The target is the GxxExxY protein from Polaribacter.

Target sequence: MEKNSESNYQFGEITNKIIQAFYQVYNEIGFGFEKEVYINSLDLAFKNLNLNSEKNREIEILFNNEKVGVYNANLIVEEKILVQVFCVENFFENLEQKVYNELKLSKYNIALILNFGIKPEFKRKQI

Starting minibinder sequence: DEEEEEEEEMEDYFEGFQAFMAYAKSQGMSDEREEEFQRYMREFEENMRRVRRGEMSLSELREFVRRMERWLREQGFKVSVQ

This is the structural model for those sequences.
């Protein structure tokens, strides 16, 4: 059975729009700014694509139902997709693992990692 | 497993190009450029099927993706999905 006939890519319409916004922001603004610039630009672009998003939500990390820490979700889109923004020169494996761990410890099942580096790079992680 | 991971990478490339095409259209891409992009997308999808059927190598598919990225850069777009 071909992959596209299954739900391997949950919320594909939403993720497609997120990636559209990523390319729009990268092509219009370029790299080299602070992360907050890209988070704010993405939020605006999401609204133009009719996506609801929340910026910079603090998410509790729990162990045995007790809070052991927090992390910041840079954007949460449609209350379903975690979006984490980086401004590093190149992706490397430890960033992907970090976001995957964040995803595993959240209620979300899909994360998109968006890197505003010298190349526009993204990666999908899902459970 | 290494083969499965590379296939997932190619699926991400495909998703990225689909989103990029929608963005490019919103920026006033000419009909001629849009038709060429669509030809690349159809070929990409078919090449992914050929890889699954053993008719094309993953290395050949990766080379196709590089040609597609080059074409997009020649159109003045900044693109790379990994």
């Amino acid at each position: 059975m071909e992959k596209n006939s299954e739900s391997n890519y949950q919320f594909g319409e939403i993720t497609n729009k997120i990636i559209q916004a990523f390319y729009q922001v990268y092509n219009e603004i370029g790299f080299g700014f602070e992360k907050e610039v890209y988070i704010n630009s993405l939020d605006l672009a999401f609204k133009n694509l009719n996506l609801n998003s929340e910026k910079n939500r603090e998410i509790e990390i729990l162990f045995n139902n007790e809070k052991v820490g927090v992390y910041n979700a840079n954007l949460i889109v449609e209350e379903k997709i975690l979006v984490q923004v980086f401004c590093v020169e190149n992706f490397f494996e430890n960033l992907e693992q970090k976001v995957y761990n964040e995803l595993k410890l959240s209620k979300y099942n899909i994360a998109l990692i968006l890197n505003f580096g010298i190349k526009p790079e993204f990666k999908r992680k899902q459970i | 497993d290494e083969e499965e991971e590379e296939e997932e990478e190619m699926e991400d490339y495909f998703e990225g190009f689909q989103a990029f095409m929608a963005y490019a259209k919103s920026q006033g891409m000419s009909d001629e450029r849009e038709e060429e992009f669509q030809r690349y997308m159809r070929e990409f999808e078919e090449n992914m099927r050929r890889v699954r059927r053993g008719e094309m190598s993953l290395s050949e598919l990766r080379e196709f993706v590089r040609r597609m990225e080059r074409w997009l850069r020649e159109q003045g777009f900044k693109v790379s999905v990994q």

All structures and binding effects are predicted from modelled interfaces, not measured.

## Variant 1: A19L

In the starting design, the initial reference, Ala19 in the binder's first helix rests against target Asn16, Ile19 and Gln20. When introduced into this binder, A19L is predicted to impair binding severely. No reliable bound arrangement emerges, which suggests that leucine is too large for the space. Alanine is retained.

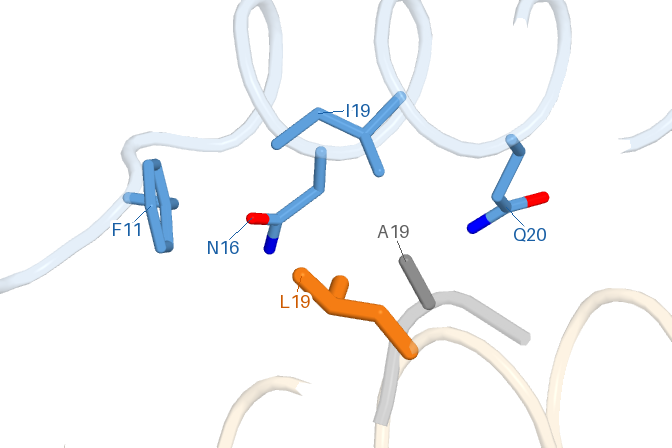
A19L beside target Phe11, Asn16, Ile19 and Gln20, with the old side chain gray, the new one orange and target residues blue. Only one of the repeated predictions is pictured each time, with dashes for its possible hydrogen bonds; the description keeps to bonds found in a majority of the models.

## Variant 2: E11L

Glu11, earlier in the same helix, lies against target Tyr9. Predicted affinity with E11L is sharply up, and this variant becomes the reference. Leu11 has no persistent target contact, but binder Ser80 gains a backbone hydrogen bond to target Tyr23 and contact with target Pro120. The benefit may be indirect, perhaps from removing a charge in a very acidic stretch of helix.

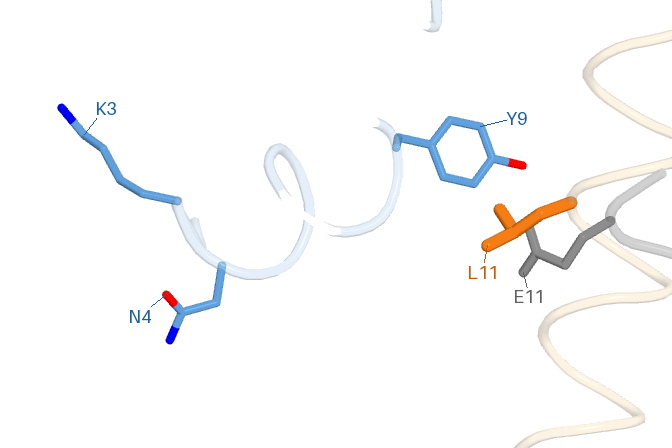
E11L with target Lys3, Asn4 and Tyr9.

## Variant 3: L11E+A22G+S80H

Binder Leu11 has no steady partner, helical Ala22 meets target Gln20, and loop residue Ser80 engages target Tyr23 and Pro120. The L11E+A22G+S80H combination is predicted to compromise affinity greatly and is discarded. Glu11 returns to target Tyr9, Gly22 nearly loses target Gln20, and His80 keeps the backbone bond while contacting target Lys119, Pro120 and Glu121. Undoing E11L could account for the loss by itself.

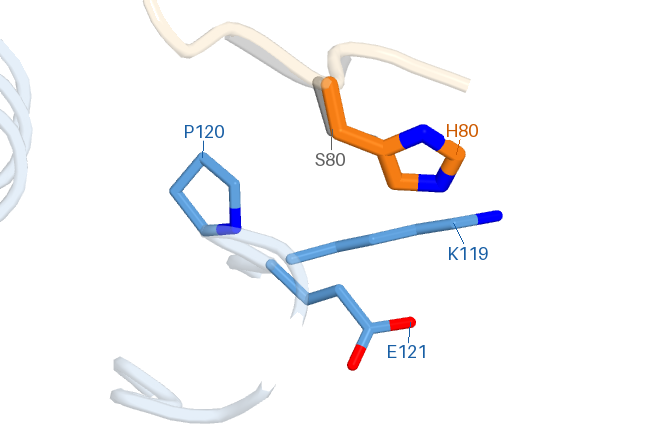
S80H with target Lys119, Pro120 and Glu121.

## Variant 4: E15K+F20Y+Y23A

Along the binder helix, Glu15 hydrogen-bonds to target Thr15 and touches target Ile19, Phe20 meets target Tyr23, and the binder's own Tyr23 covers target Tyr23, Gln24 and Asn27. Introduced together, E15K+F20Y+Y23A strongly impair modelled binding, so the reference stands.

The binder shifts, with Lys15 at target Asn16 and Tyr20 across target Gln20, Tyr23, Gln24 and Asn27. Ala23 only grazes target Gln20, and binder Ala19 and Ala22 lose contacts. New interactions from binder Glu5 and Glu8 apparently cannot offset the disturbed central packing.

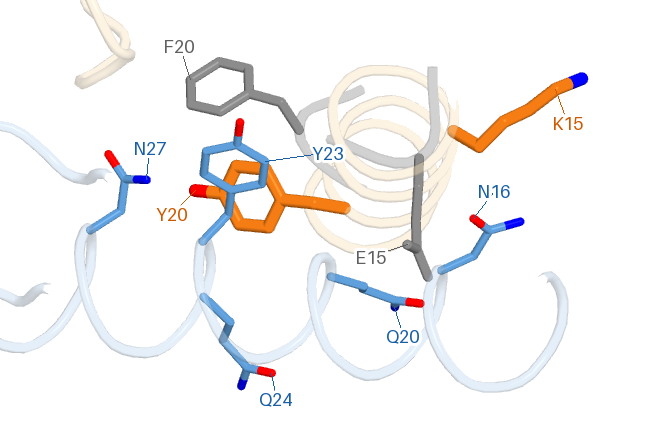
F20Y and E15K with target Asn16, Gln20, Tyr23, Gln24 and Asn27, the old binder overlaid on the new pose.

## Variant 5: Y23M+F77V

Binder Tyr23 spans target Tyr23, Gln24 and Asn27, whereas loop residue Phe77 just brushes that asparagine. For Y23M+F77V, computed affinity is far down, and neither change is kept. Met23 no longer reaches target Asn27, and Val77 has no stable contact. Binder Lys78 and Ser80 also lose their backbone bonds to the target, so a loosened loop is a plausible cause.

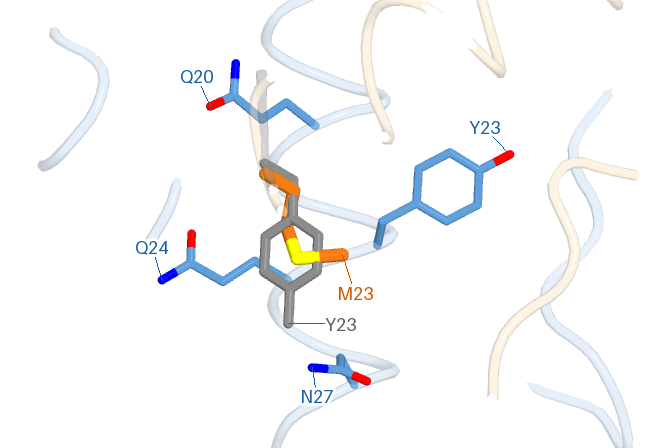
Y23M with target Gln20, Tyr23, Gln24 and Asn27.

## Variant 6: G16D+Y23F

In the binder helix, Gly16 lightly touches target Tyr23 and Phe122, and Tyr23 lies over target Tyr23, Gln24 and Asn27. The G16D+Y23F pair is expected to compromise affinity heavily and is dropped. The complex cannot be placed with confidence. Aspartate may force charge and bulk against aromatic target residues, although the missing tyrosine hydroxyl could also matter.

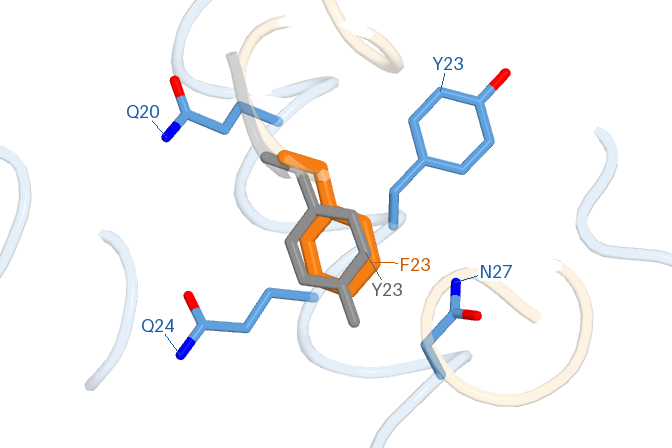
Y23F overlaid on the earlier design's pose, with target Gln20, Tyr23, Gln24 and Asn27.

## Variant 7: E15S+Q18N+Y23Q

Binder Glu15 engages target Thr15 and Ile19, Gln18 grazes target Asn16, and Tyr23 covers the patch around target Gln24. In this binder, E15S+Q18N+Y23Q greatly impairs predicted binding, leaving the reference unchanged. There is no dependable pose to interpret, but shrinking three side chains along the helix may remove too much contact surface.

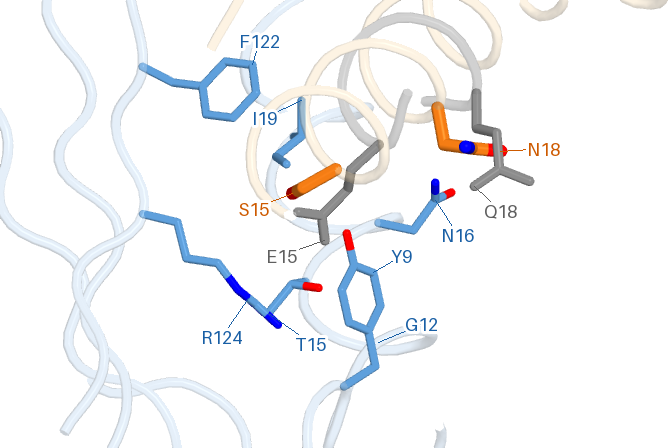
E15S and Q18N overlaid on the earlier design's pose, with target Tyr9, Gly12, Thr15, Asn16, Ile19, Phe122 and Arg124.

## Variant 8: Q18R+F20R+K78E

Binder Gln18 skims target Asn16, and Phe20 rests on target Tyr23. Loop residue Lys78 lies against target Tyr26 and Asn27, with a backbone hydrogen bond to the latter. Predicted affinity falls steeply with Q18R+F20R+K78E, which is set aside.

Both arginines keep their predecessors' partners, but Glu78 retains only a faint contact with target Asn27. The binder moves, gaining a salt bridge from Asp12 to target Lys123 and losing the bond from Glu15 to target Thr15. The lost loop attachment probably contributes.

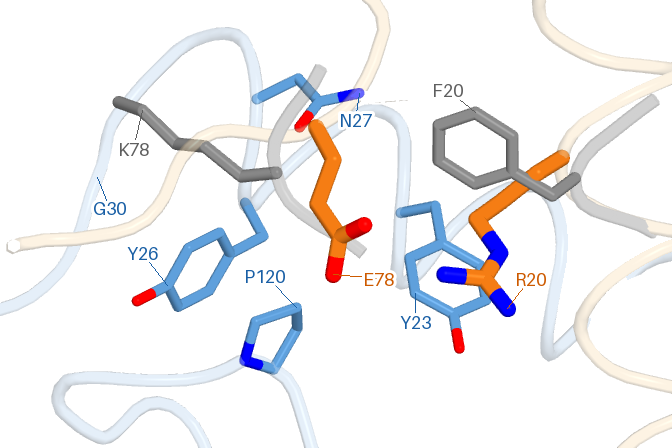
K78E and F20R with target Tyr23, Tyr26, Asn27, Gly30 and Pro120.

## Variant 9: F77Q

Phe77 in the binder loop makes only marginal contact with target Asn27. The F77Q change is predicted to compromise affinity severely, so phenylalanine stays. Gln77 makes the same marginal contact, and the interface does not explain the loss. The aromatic ring may instead support the binder's own structure.

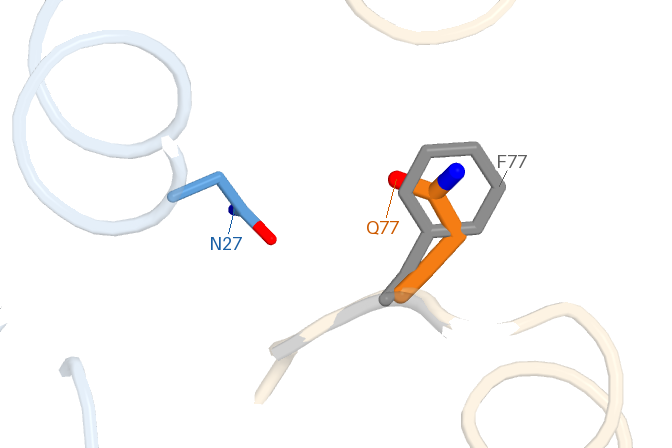
F77Q with target Asn27.

## Variant 10: Q18P+A19I+A22E

In the binder helix, Gln18 brushes target Asn16, Ala19 sits against target Asn16 and Ile19, and Ala22 meets target Gln20. When introduced together, Q18P+A19I+A22E are predicted to impair binding greatly and are not retained. Ile19 contacts target Asn16, Ile19 and Gln20 in a shifted pose, but Pro18 and Glu22 have no steady partners, and binder Glu15 and Val79 lose contacts. Helix distortion by proline and crowding by isoleucine are both plausible.

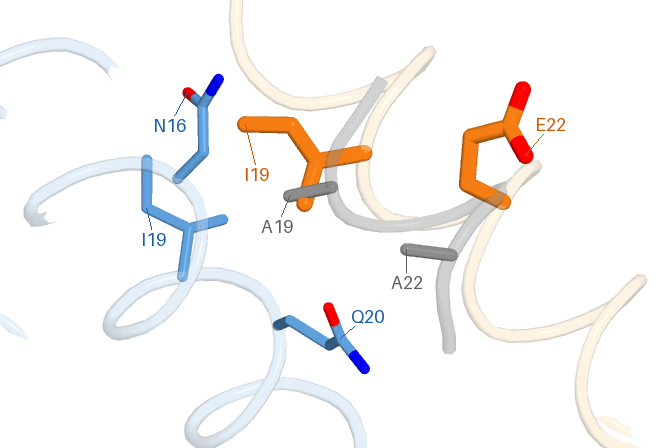
A19I and A22E with target Asn16, Ile19 and Gln20.

## Variant 11: L11E+S80H

Binder Leu11 lacks a lasting target contact, while Ser80 bonds to target Tyr23 and touches target Pro120. With L11E+S80H, computed affinity is sharply down, and the reference holds. Glu11 forms a backbone hydrogen bond to target Tyr9, and His80 repeats its contacts from variant 3. A large loss therefore does not require A22G, but the histidine's effect remains inseparable from the return of Glu11.

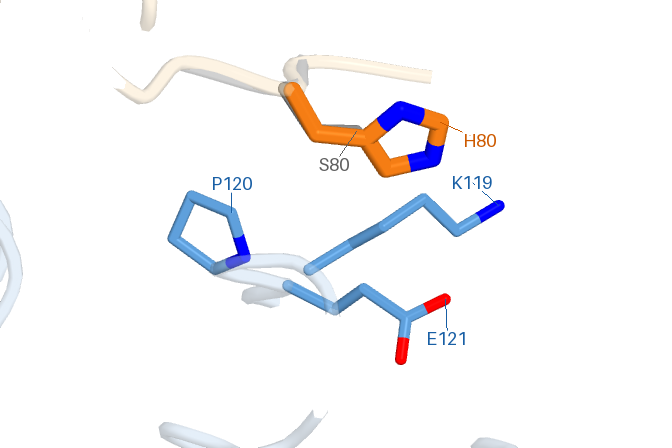
S80H with target Lys119, Pro120 and Glu121.

## Variant 12: L11I+K78Y

Binder Leu11 has no regular partner, and Lys78 lies along target Tyr26 and Asn27. The L11I+K78Y pair strongly compromises predicted affinity and is rejected. Ile11 likewise makes no steady contact. Tyr78 keeps target Tyr26 and the backbone bond but no longer packs against target Asn27, and binder Glu15 loses target Thr15 and Ile19. Either change could underlie this weakening in both helix and loop.

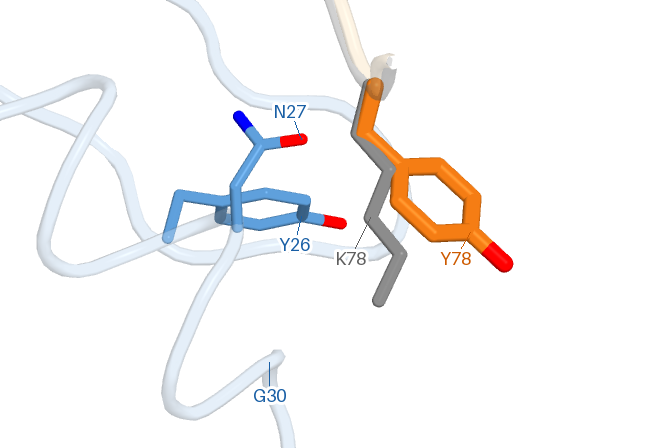
K78Y with target Tyr26, Asn27 and Gly30.

## Variant 13: E15D+A22V

Binder Glu15 contacts target Thr15 and Ile19, and Ala22 touches target Gln20. Introducing E15D+A22V impairs modelled binding, though less severely than the preceding changes, and the reference stays. Asp15 turns to target Tyr9 and, like binder Asp12, forms a salt bridge with target Arg124. Val22 keeps the alanine's partner. The added charge pairs seem insufficient to offset either the lost glutamate contacts or the valine, which suits helices less well.

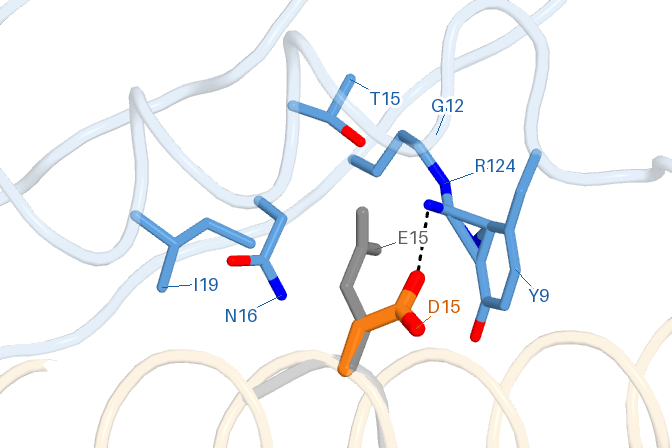
E15D with target Tyr9, Gly12, Thr15, Asn16, Ile19 and Arg124.

## Variant 14: K78T

Binder Lys78 contacts target Tyr26 and Asn27 and makes a backbone bond to the asparagine. Predicted affinity for K78T is far down, so lysine is kept. Thr78 preserves that bond and the tyrosine contact but loses packing against target Asn27, while binder Ser80 loses its bond to target Tyr23. Lysine's long side chain probably seats the loop better than a short, branched one.

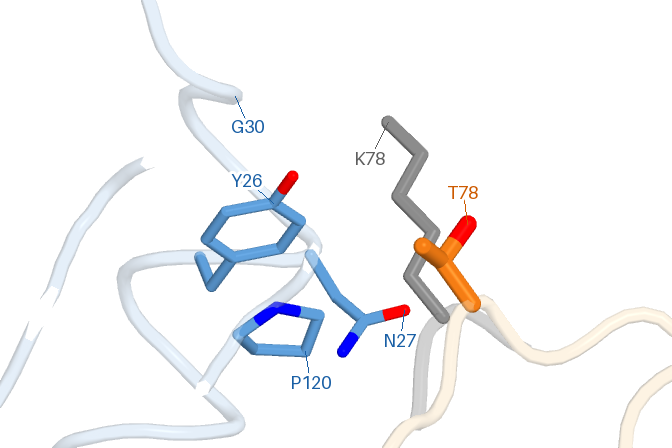
K78T with target Tyr26, Asn27, Gly30 and Pro120.

## Variant 15: A19I+A22N

Binder Ala19 faces target Asn16 and Ile19, and Ala22, one turn along, faces target Gln20. The A19I+A22N pair is expected to compromise affinity severely and is discarded. No trustworthy pose results. Asn22 may contribute, but all three variants that enlarge binder position 19 fare poorly, consistent with limited room there.

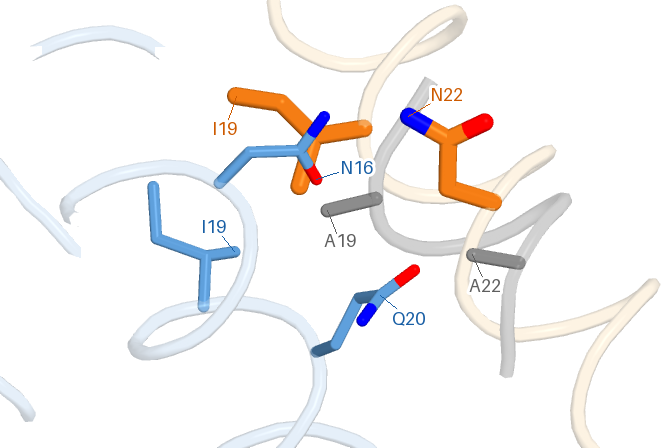
A19I and A22N with target Asn16, Ile19 and Gln20.

## Variant 16: F14L+E15I

In the binder helix, Phe14 has no stable target contact, while Glu15 bonds to target Thr15 and touches target Ile19. When introduced into this binder, F14L+E15I improves predicted binding, and the variant becomes the reference.

Leu14 still lacks a steady partner, whereas Ile15 lies against target Tyr9 and Arg124. Binder Glu8 and Asp12 both gain salt bridges to that arginine. A nonpolar residue at position 15 may suit the arginine's hydrocarbon stem while leaving its charged tip to the two acids, although neither change is tested alone.

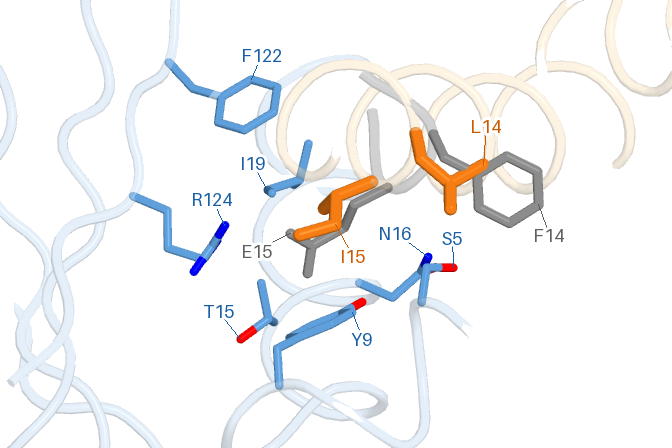
E15I and F14L with target Ser5, Tyr9, Thr15, Asn16, Ile19, Phe122 and Arg124.

## Variant 17: D12W+G16V+Q82M

Binder Asp12 touches target Phe122 and pairs with target Arg124. Gly16 grazes target Tyr23 and Phe122, and terminal Gln82 brushes target Phe91 and Glu121. Computed affinity drops steeply with D12W+G16V+Q82M, and none is carried forward.

Trp12 reaches target Thr15, Ile19, Leu112, Phe122 and Arg124, Val16 presses on target Tyr23 and Phe122, and Met82 skims target Lys123. However, target Arg124 loses both salt bridges and its contact with binder Ile15. The extra nonpolar contact apparently cannot replace that network.

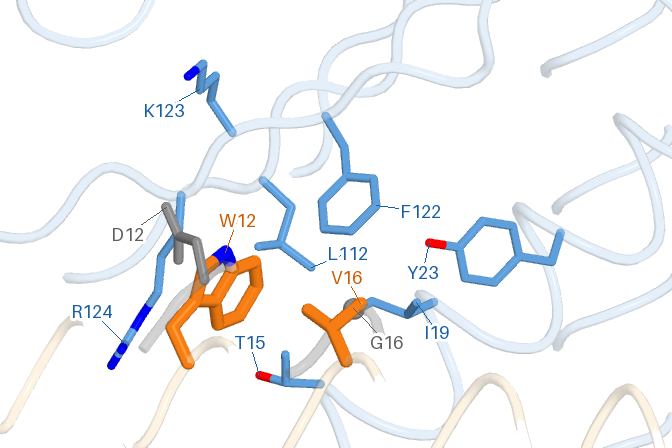
D12W and G16V with target Thr15, Ile19, Tyr23, Leu112, Phe122, Lys123 and Arg124.

## Variant 18: S80D

In the reference loop, Ser80 makes a backbone bond to target Tyr23 and rests against target Lys119 and Pro120. The S80D change is predicted to compromise affinity greatly, so serine remains. Asp80 gains a salt bridge to target Lys119 but gives up the backbone bond and the proline contact, and binder Val79 leaves target Tyr23. The charge pair may draw the loop out of a better position.

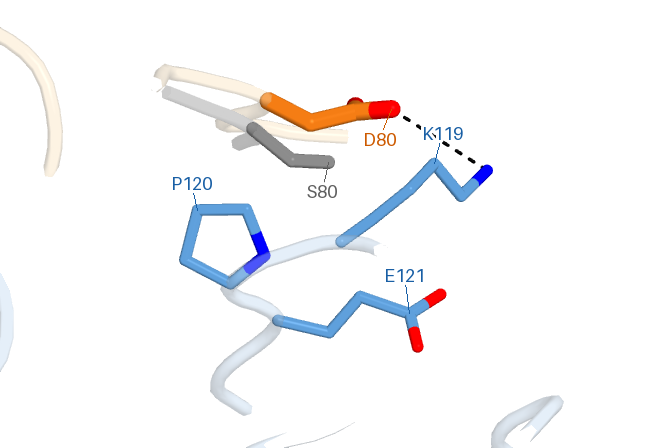
S80D with target Lys119, Pro120 and Glu121.

## Variant 19: Q18E+F20M+V79I

Binder Gln18 scarcely reaches target Asn16, while helical Phe20 and loop residue Val79 both contact target Tyr23. Introduced together, Q18E+F20M+V79I improve predicted binding and give the new reference.

Glu18 hydrogen-bonds to target Asn16, and Met20 and Ile79 stay on target Tyr23. Binder Ile15 gains target Thr15 and Ile19, and Ala19 trades target Asn16 for target Tyr23, which the binder's own Tyr23 releases. The new bond and the repacking may both help, but their contributions cannot be separated.

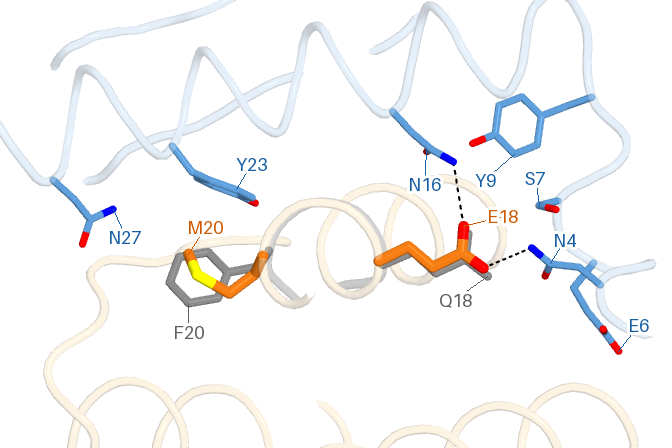
Q18E and F20M with target Asn4, Glu6, Ser7, Tyr9, Asn16, Tyr23 and Asn27.

## Resulting design and target preferences

The best design overall is variant 19, which carries E11L+F14L+E15I+Q18E+F20M+V79I. Its interface is modelled with confidence, and it is predicted to bind far better than the starting design.

Final sequence: DEEEEEEEEMLDYLIGFEAMMAYAKSQGMSDEREEEFQRYMREFEENMRRVRRGEMSLSELREFVRRMERWLREQGFKISVQ

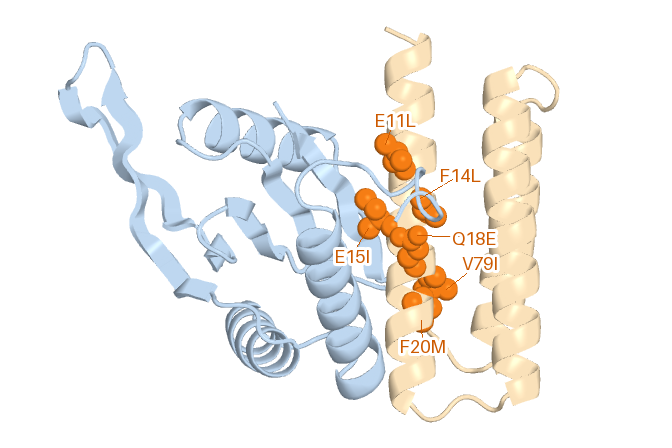
The final complex, with the target pale blue, the binder pale orange and side chains that differ from the start as orange spheres.

The predictions favor a binder that lays one helix along the target helix from Thr15 to Asn27 and secures it with a loop. On the binder helix, they favor acids at positions 8 and 12 to pair with target Arg124, nonpolar Ile15 against target Thr15, Ile19, Phe122 and Arg124, and Glu18 as a hydrogen-bond partner for target Asn16. Binder position 19 is best kept small. Gly16, Ala22, Tyr23 and a nonpolar residue at 20 complete the binder's face, although these positions, like 12, 15 and 18, are changed only in combinations, and position 8 is never varied.

In the binder loop, the predictions favor the long side chain of Lys78 against target Tyr26 and Asn27, an aliphatic residue at 79 against target Tyr23, and small, neutral Ser80, with both backbone hydrogen bonds intact. Hydrophobic Leu11 and Phe77 in the binder also matter despite little direct contact. The predictions disfavor glutamate at binder position 11, bulk at 19, a polar replacement at 77, threonine at 78, and changes that add a salt bridge or extra surface at the expense of the loop's backbone bonds or the network around target Arg124.